Sequence variants of a minibinder against a Rothia PTS EIIA type-1 domain-containing protein

Target sequence: MFKRTRTPNHNHTATLLSPVTGDLVSLSKVPDLLHARRVLGPGVAIAPEDGLFVAPLDGVVRTSPRTPHAYWIRSEDTLAGAPLEILVLVGTDSSRAQGPAVTPLVADGQRVAAGQPLCRADLEILEAQASSTLSPVVITVCPEGTAINLGTAHATAGSTPLARLTAT

Starting 83-residue binder: MKTVLGLTKQQLFDYLKRKASEYDGLDIEYDPDSLDDPNILAIRVYNPITKEVKRYRIPLKNIKIPIIKLLLGYEPPEEFLVR

Co-folded model of the target and the binder:
């Protein structure tokens, strides 16, 4: 009888939690040509009901005070031995908004846990001044051939699995 | 003619320049060297904090990460920097 216990290998799947509460909307409906054409990768948009945005997975965040509407997160864990990176955008053309439309709650290079607050958006300001409140969630780096399955039509921030990724 | 999922090199540059102006971030100019190679987007990037202008030659097949970095207000990866 071997005494060593092998840890199950969970590197072939990943679950993304929704970063914001709202209805899922196809990226094709985002009024931004790069996202509508999926230039940065596959994903989905969310029509936010609430301005709290949270991390979709455990990882390290890249963001800038000059671009408080964008959060690029490298997953803590690899997926099938390869990097997994997710881009969360608050609204569409939200940089047009004057004043503090988005307040960051994390710093560049900070480690975050799934469900940890990233920022708070003022949806009234975004609705008035951005092109749209539709907020893309894009899988920018993942292994080739990764299957992406959406889990719901409506999501709750930090609770609802937005997507399940399965690598081969 | 070279495209990235239905976008020409000129359309892609125009998008990035517009976004940079909206983000109050890096200033981006089209580098004439782009005209010499259809597979390369060449740009000049002005950083208003450092006041430096840097030139980058970015293969279109590798354009995704540079786009993301520019949207976040960061310079493109150093591997594309023109000495």
């Amino acid at each position: 009888m071997f005494k060593r216990t092998r840890t199950p290998n969970h590197n072939h799947t990943a679950t993304l939690l929704s970063p914001v509460t709202g209805d899922l909307v196809s990226l094709s409906k985002v009024p931004d040509l790069l996202h509508a054409r999926r230039v940065l990768g596959p994903g989905v948009a969310i029509a936010p009901e609430d301005g709290l945005f949270v991390a979709p997975l455990d990882g390290v965040v890249r963001t800038s005070p000059r671009t408080p509407h964008a959060y690029w997160i490298r997953s803590e864990d690899t997926l099938a031995g390869a990097p997994l990176e997710i881009l969360v955008l608050v609204g569409t053309d939200s940089s047009r908004a004057q004043g503090p439309a988005v307040t960051p709650l994390v710093a560049d290079g900070q480690r975050v846990a799934a469900g940890q607050p990233l920022c708070r958006a003022d949806l009234e300001i975004l609705e008035a001044q951005a092109s749209s409140t539709l907020s893309p969630v894009v899988i920018t780096v993942c292994p080739e051939g990764t299957a992406i399955n959406l889990g719901t039509a409506h999501a709750t921030a930090g609770s609802t699995p937005l997507a399940r990724l399965t690598a081969t | 003619m070279k495209t990235v999922l239905g976008l020409t090199k000129q359309q892609l540059f125009d998008y990035l320049k517009r976004k940079a102006s909206e983000y109050d971030g890096l200033d981006i100019e089209y580098d004439p060297d782009s005209l010499d190679d259809p597979n390369i987007l060449a740009i000049r990037v002005y950083n208003p904090i450092t006041k430096e202008v840097k030139r980058y030659r970015i293969p279109l097949k590798n354009i995704k990460i540079p786009i993301i970095k520019l949207l976040l207000g960061y310079e493109p990866p150093e591997e594309f920097l023109v000495r």

The site on this PTS EIIA protein has a largely nonpolar patch around target Leu40, Ala70, Trp72 and Thr140, covered by binder helix 3. Binder helix 1 faces a more polar region that includes target Asp32, Asp93, Ser95 and Arg96, and the binder's N-terminal loop lies along target residues 33 to 39.

All structures and outcomes here are computed, and none is measured. Each design is made from and compared with the baseline, the best sequence up to that point.

Design 1, p.Leu5Asn in the N-terminal loop, ranks far higher. Leucine only grazes target Arg37, Arg38 and Val39. Asparagine hydrogen-bonds to the backbone of the first two and rests against Arg37 and Val39, while its own backbone also bonds to Arg37. A small amide probably suits this exposed main chain better than a hydrocarbon does. This becomes the baseline.

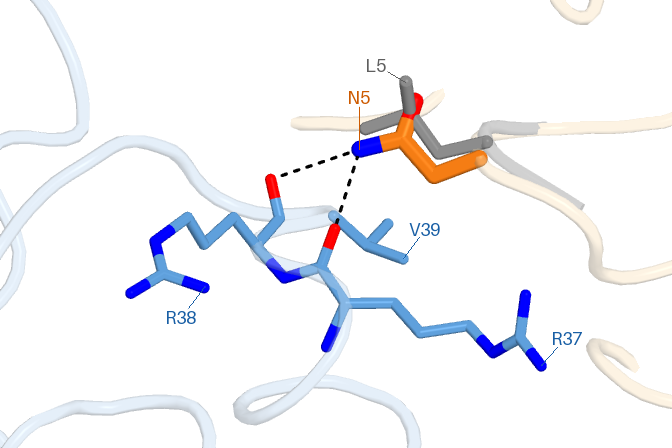
Binder p.Leu5Asn beside target Arg37, Arg38 and Val39, with the old side chain gray, the new one orange and target residues blue. These views use one predicted model apiece and draw its polar contacts as dashes; the discussion ignores those that don't recur across predictions.

Design 2 combines p.Glu22Asp, p.Lys64Glu and p.Leu71Met and is predicted to be strongly deleterious. In helix 1, Asp22 keeps the salt bridge to target Arg96 but loses a hydrogen bond to Ser95. In helix 3, Glu64 loses contact with target Thr140, and Met71 stays as loosely engaged as leucine. Either loss could contribute.

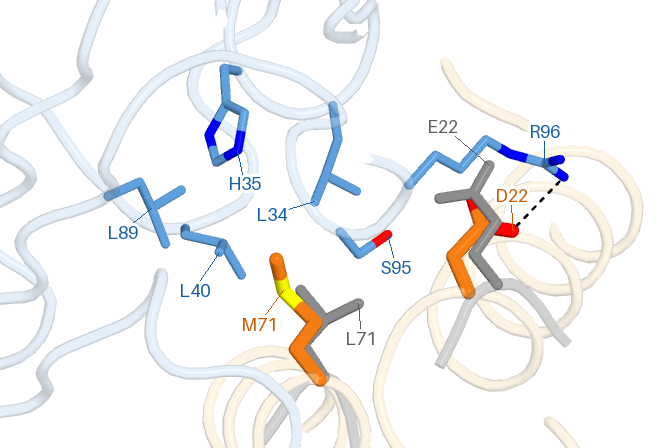
Binder p.Glu22Asp and p.Leu71Met with target Leu34, Leu40, Ser95 and Arg96.

Design 3, with p.Lys64Arg, p.Lys69Glu and p.Leu72Phe in helix 3, ranks far worse. Glu69 turns a like-charge approach to target Arg62 into a salt bridge, and Arg64 retains the bond to target Thr140. Phe72 reaches more of the surface around target Trp72, but binder Tyr74 loses its bond to the target Thr63 backbone. The larger ring may disturb the local fit.

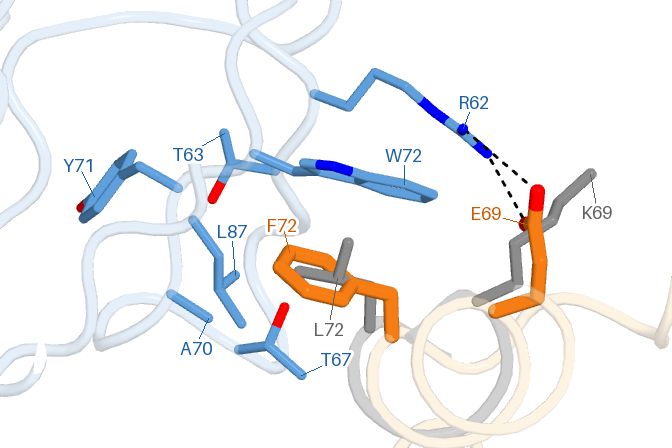
Binder p.Leu72Phe and p.Lys69Glu near target Arg62, Thr63 and Trp72.

Design 4 carries p.Lys19Asn, p.Ile65Ser and p.Ile67Gln and is predicted to weaken binding greatly. It cannot be placed reliably on the target, so its contacts are unknown. The mutations remove a lysine paired with target Asp93 and isoleucines that cover target Trp72, Leu34 and Leu40, plausibly undermining both helices at once.

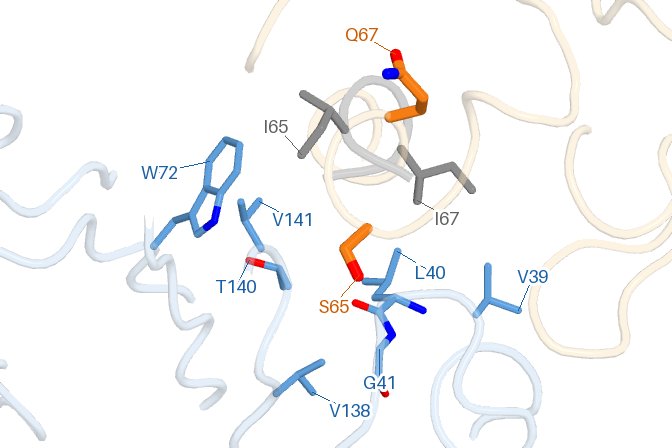
Binder p.Ile65Ser and p.Ile67Gln, overlaid on the baseline pose, near target Leu40 and Trp72.

With p.Leu16Met, p.Tyr23Asn and p.Asp24Ala in helix 1, design 5 ranks better. Asn23 gives up tyrosine's contact with target Arg66, stays against Thr67 and adds a hydrogen bond to Ser95. The backbone of Ala24 bonds to target Arg66, which aspartate only brushed, while position 16 has no persistent contact either way. The new polar bonds may explain the gain, and all three mutations enter the baseline.

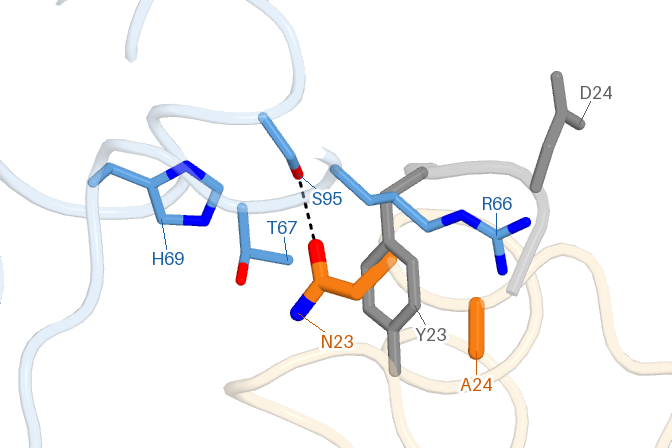
Binder p.Tyr23Asn and p.Asp24Ala with target Arg66, Thr67 and Ser95.

Design 6 introduces p.Glu22Gln, p.Asn23Glu and p.Lys64Phe, and the modelled interface deteriorates sharply. Glu23 bonds to target Arg66, His69 and Ser95, but Gln22 forfeits the salt bridge to target Arg96. Phe64 loses target Thr140, and binder Ile65 comes away from target Trp72. These losses may outweigh the added bonds.

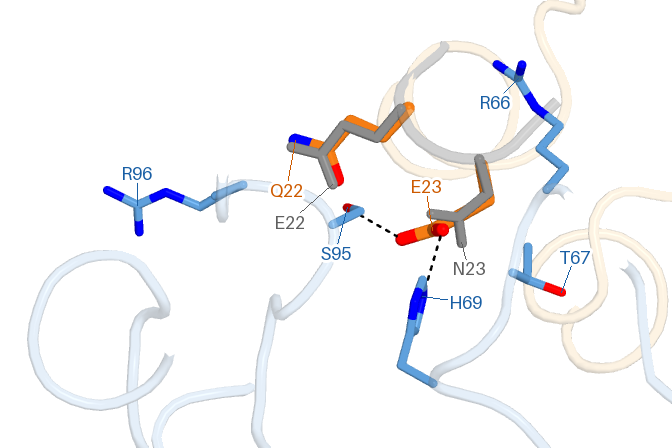
Binder p.Asn23Glu and p.Glu22Gln with target Arg66, His69, Ser95 and Arg96.

Design 7, p.Leu72His alone, ranks far lower. Histidine keeps leucine's contacts with target Thr67, Ala70 and Trp72, yet binder Ile65 and Tyr74 lose theirs with target Trp72 and Thr63, respectively. A flat, polar ring probably fits this spot less well than a branched aliphatic group.

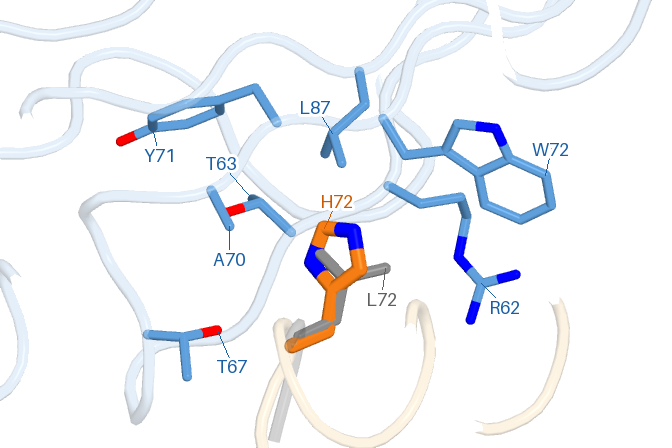
Binder p.Leu72His among target Thr67, Ala70 and Trp72.

Design 8, comprising p.Leu12Ile, p.Lys64Asn and p.Leu72Gln, is predicted to be highly deleterious. Position 12 remains off the interface. Asn64 scarcely reaches the target, Gln72 retains only target Trp72, and binder Ile68 loses target Leu40 and Thr140. Despite some new contacts elsewhere, helix 3 appears less well seated.

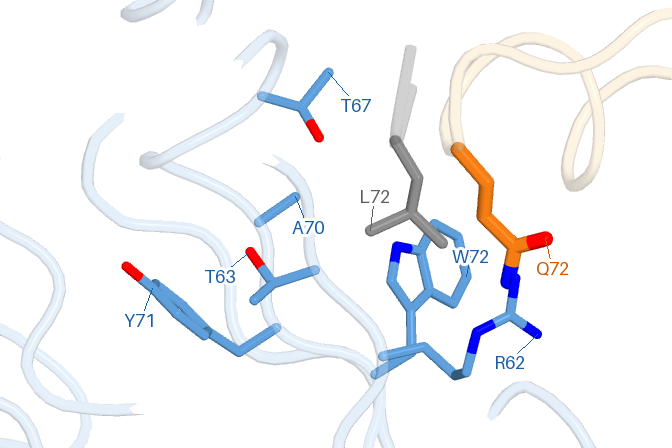
Binder p.Leu72Gln near target Thr67, Ala70 and Trp72.

Design 9 brings together p.Asn23Tyr, p.Leu71Val and p.Leu72Phe and ranks much worse. Tyr23 lies against target His69 and Ser95 without asparagine's hydrogen bond, and Val71 remains marginal. Phe72 again spreads over more of the target while binder Tyr74 loses its bond to target Thr63, suggesting that wider contact need not mean better fit.

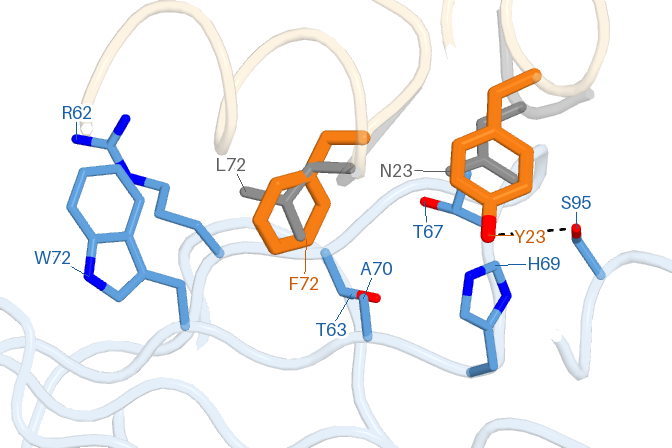
Binder p.Leu72Phe and p.Asn23Tyr with target Thr63, His69, Trp72 and Ser95.

Design 10, with p.Pro48Lys, p.Ile65Lys and p.Tyr74Leu, is predicted to be neutral. Loop position 48 has no lasting target contact, and Lys65 still lies on target Trp72, presumably through its methylene groups. Leu74 loses tyrosine's contacts with target Thr63 and Ser64, while binder Leu72 gains target Arg62. The tyrosine thus seems dispensable in this combination. The baseline stays unchanged.

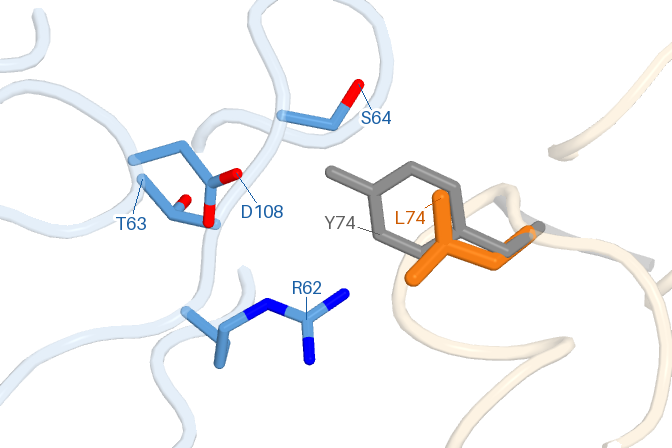
Binder p.Tyr74Leu beside target Arg62, Thr63 and Ser64.

Design 11, p.Leu71Arg, is predicted to weaken binding substantially. Neither side chain touches the target much, but hydrogen bonds from binder Asn5, Leu72 and Tyr74 to target Arg37, Thr67 and Thr63 are lost. A long, charged group near the target's leucines may shift the whole binder.

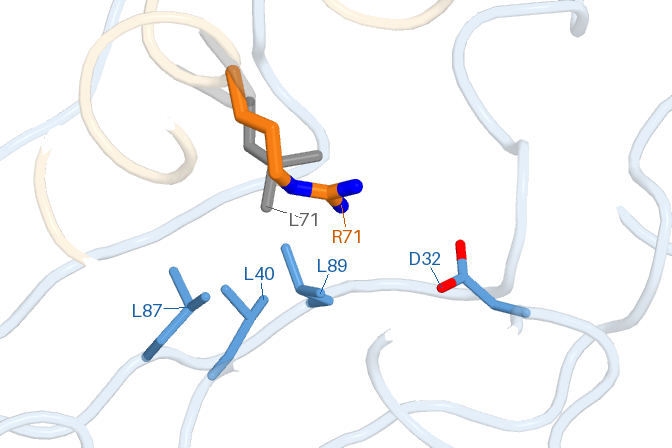
Binder p.Leu71Arg with target Asp32, Leu40, Leu87 and Leu89.

Design 12 contains p.Lys64Ile, p.Ile67Trp and p.Tyr74His and ranks much lower. Ile64 loses target Thr140, Trp67 covers the same target Leu34 and Leu40 as isoleucine, and His74 disengages. The backbone of binder Leu72 also loses its bond to target Thr67. Crowding by tryptophan is possible, although no mutation is isolated.

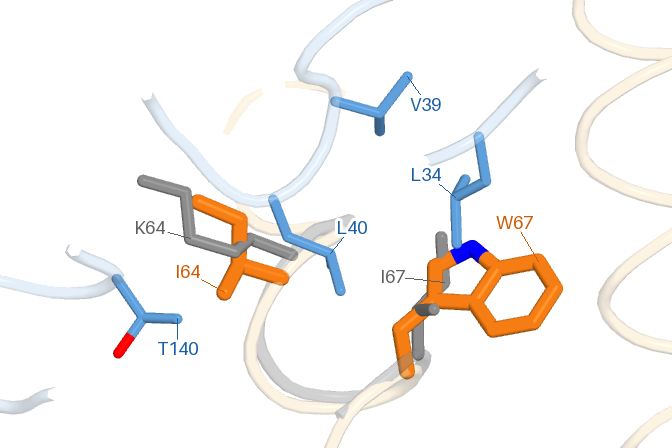
Binder p.Lys64Ile and p.Ile67Trp near target Leu34, Leu40 and Thr140.

Design 13, combining p.Ala24Glu, p.Lys64Phe and p.Ile65His, ranks far worse. In the baseline these positions engage target Arg66, Leu40, Thr140 and Trp72. The variant yields no dependable bound arrangement, so contacts cannot explain the result.

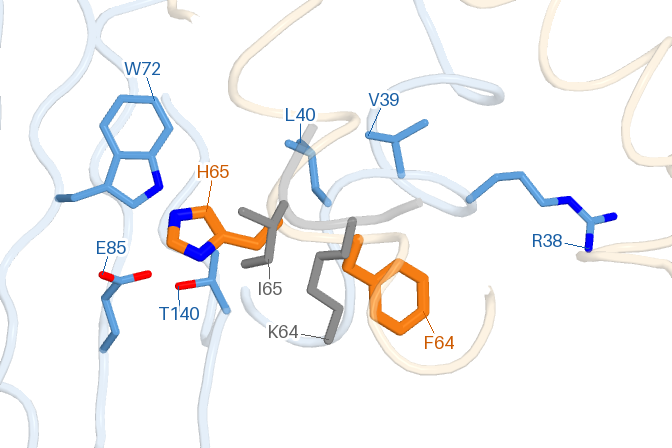
Binder p.Lys64Phe and p.Ile65His with target Leu40, Trp72 and Thr140.

In design 14, p.Ile68Met, the modelled interface deteriorates greatly. Methionine keeps isoleucine's contacts with target Leu40, Trp72 and Thr140 and adds Leu87, but binder Ile65 parts from target Trp72. The middle of this patch seems to prefer a compact, branched side chain to a longer, flexible one.

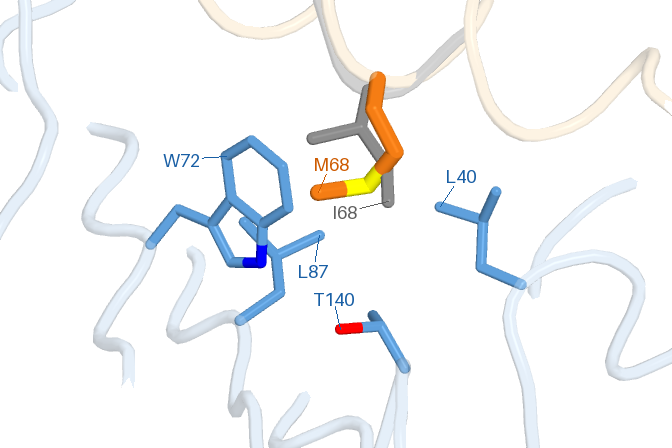
Binder p.Ile68Met among target Leu40, Trp72, Leu87 and Thr140.

Design 15 carries p.Ala20Gly, p.Ile65Leu and p.Lys69Phe and is predicted to be beneficial. Leu65 preserves the contact with target Trp72, and Phe69 joins it there, replacing a lysine with no consistent partner. Position 20 stays out of contact, although neighbouring binder Lys19 gains a salt bridge to target Asp32. Fuller burial of the indole ring is a plausible cause, but the effects are not separated. All three mutations join the baseline.

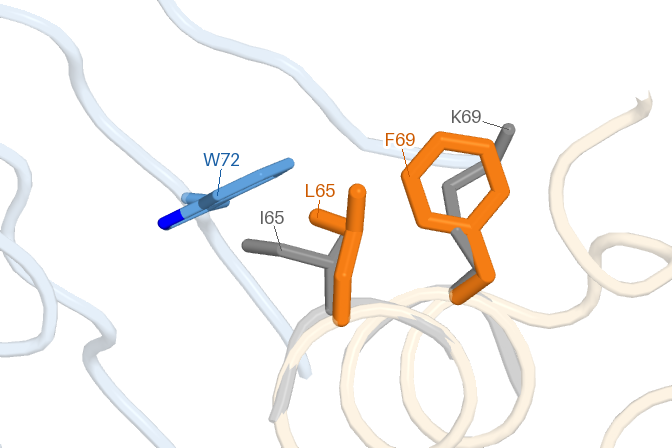
Binder p.Ile65Leu and p.Lys69Phe beside target Trp72.

Design 16, p.Lys64Trp, ranks about the same. Tryptophan stays against target Leu40 and trades lysine's bond to the target Thr140 backbone for contact with Val141. Added nonpolar packing may offset the lost bond. The mutation is not carried forward.

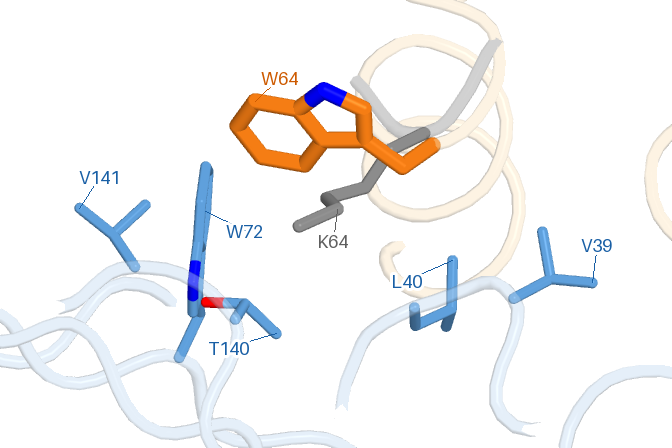
Binder p.Lys64Trp with target Leu40, Thr140 and Val141.

Design 15 is the best overall, ranking far above the start with a confidently predicted interface. It contains p.Leu5Asn, p.Leu16Met, p.Ala20Gly, p.Tyr23Asn, p.Asp24Ala, p.Ile65Leu and p.Lys69Phe.

Final binder sequence: MKTVNGLTKQQLFDYMKRKGSENAGLDIEYDPDSLDDPNILAIRVYNPITKEVKRYRIPLKNIKLPIIFLLLGYEPPEEFLVR

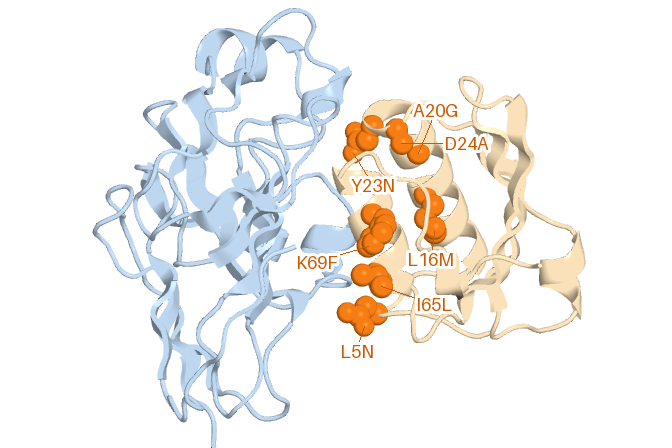
The final complex, with the target pale blue, the binder pale orange and side chains that differ from the start as orange spheres.

For this target, the predictions favor a closely fitted nonpolar face on binder helix 3. Binder Ile67 covers target Leu34 and Leu40, while binder Leu65, Ile68, Phe69 and Leu72 gather around target Trp72. Position 64 accepts lysine or tryptophan, both of which reach the target's Thr140–Val141 segment. Around this core, small amides are favored: most clearly binder Asn5 against the backbone of target Arg37 and Arg38, and more tentatively binder Asn23 near target Ser95. Binder Arg18, Lys19 and Glu22 supply charges complementary to target Asp93, Asp32 and Arg96. The predictions disfavor methionine at binder position 68, arginine at 71 and histidine at 72. On evidence from combined mutations only, they also disfavor phenylalanine or glutamine at 72 and glutamine or tryptophan at 67.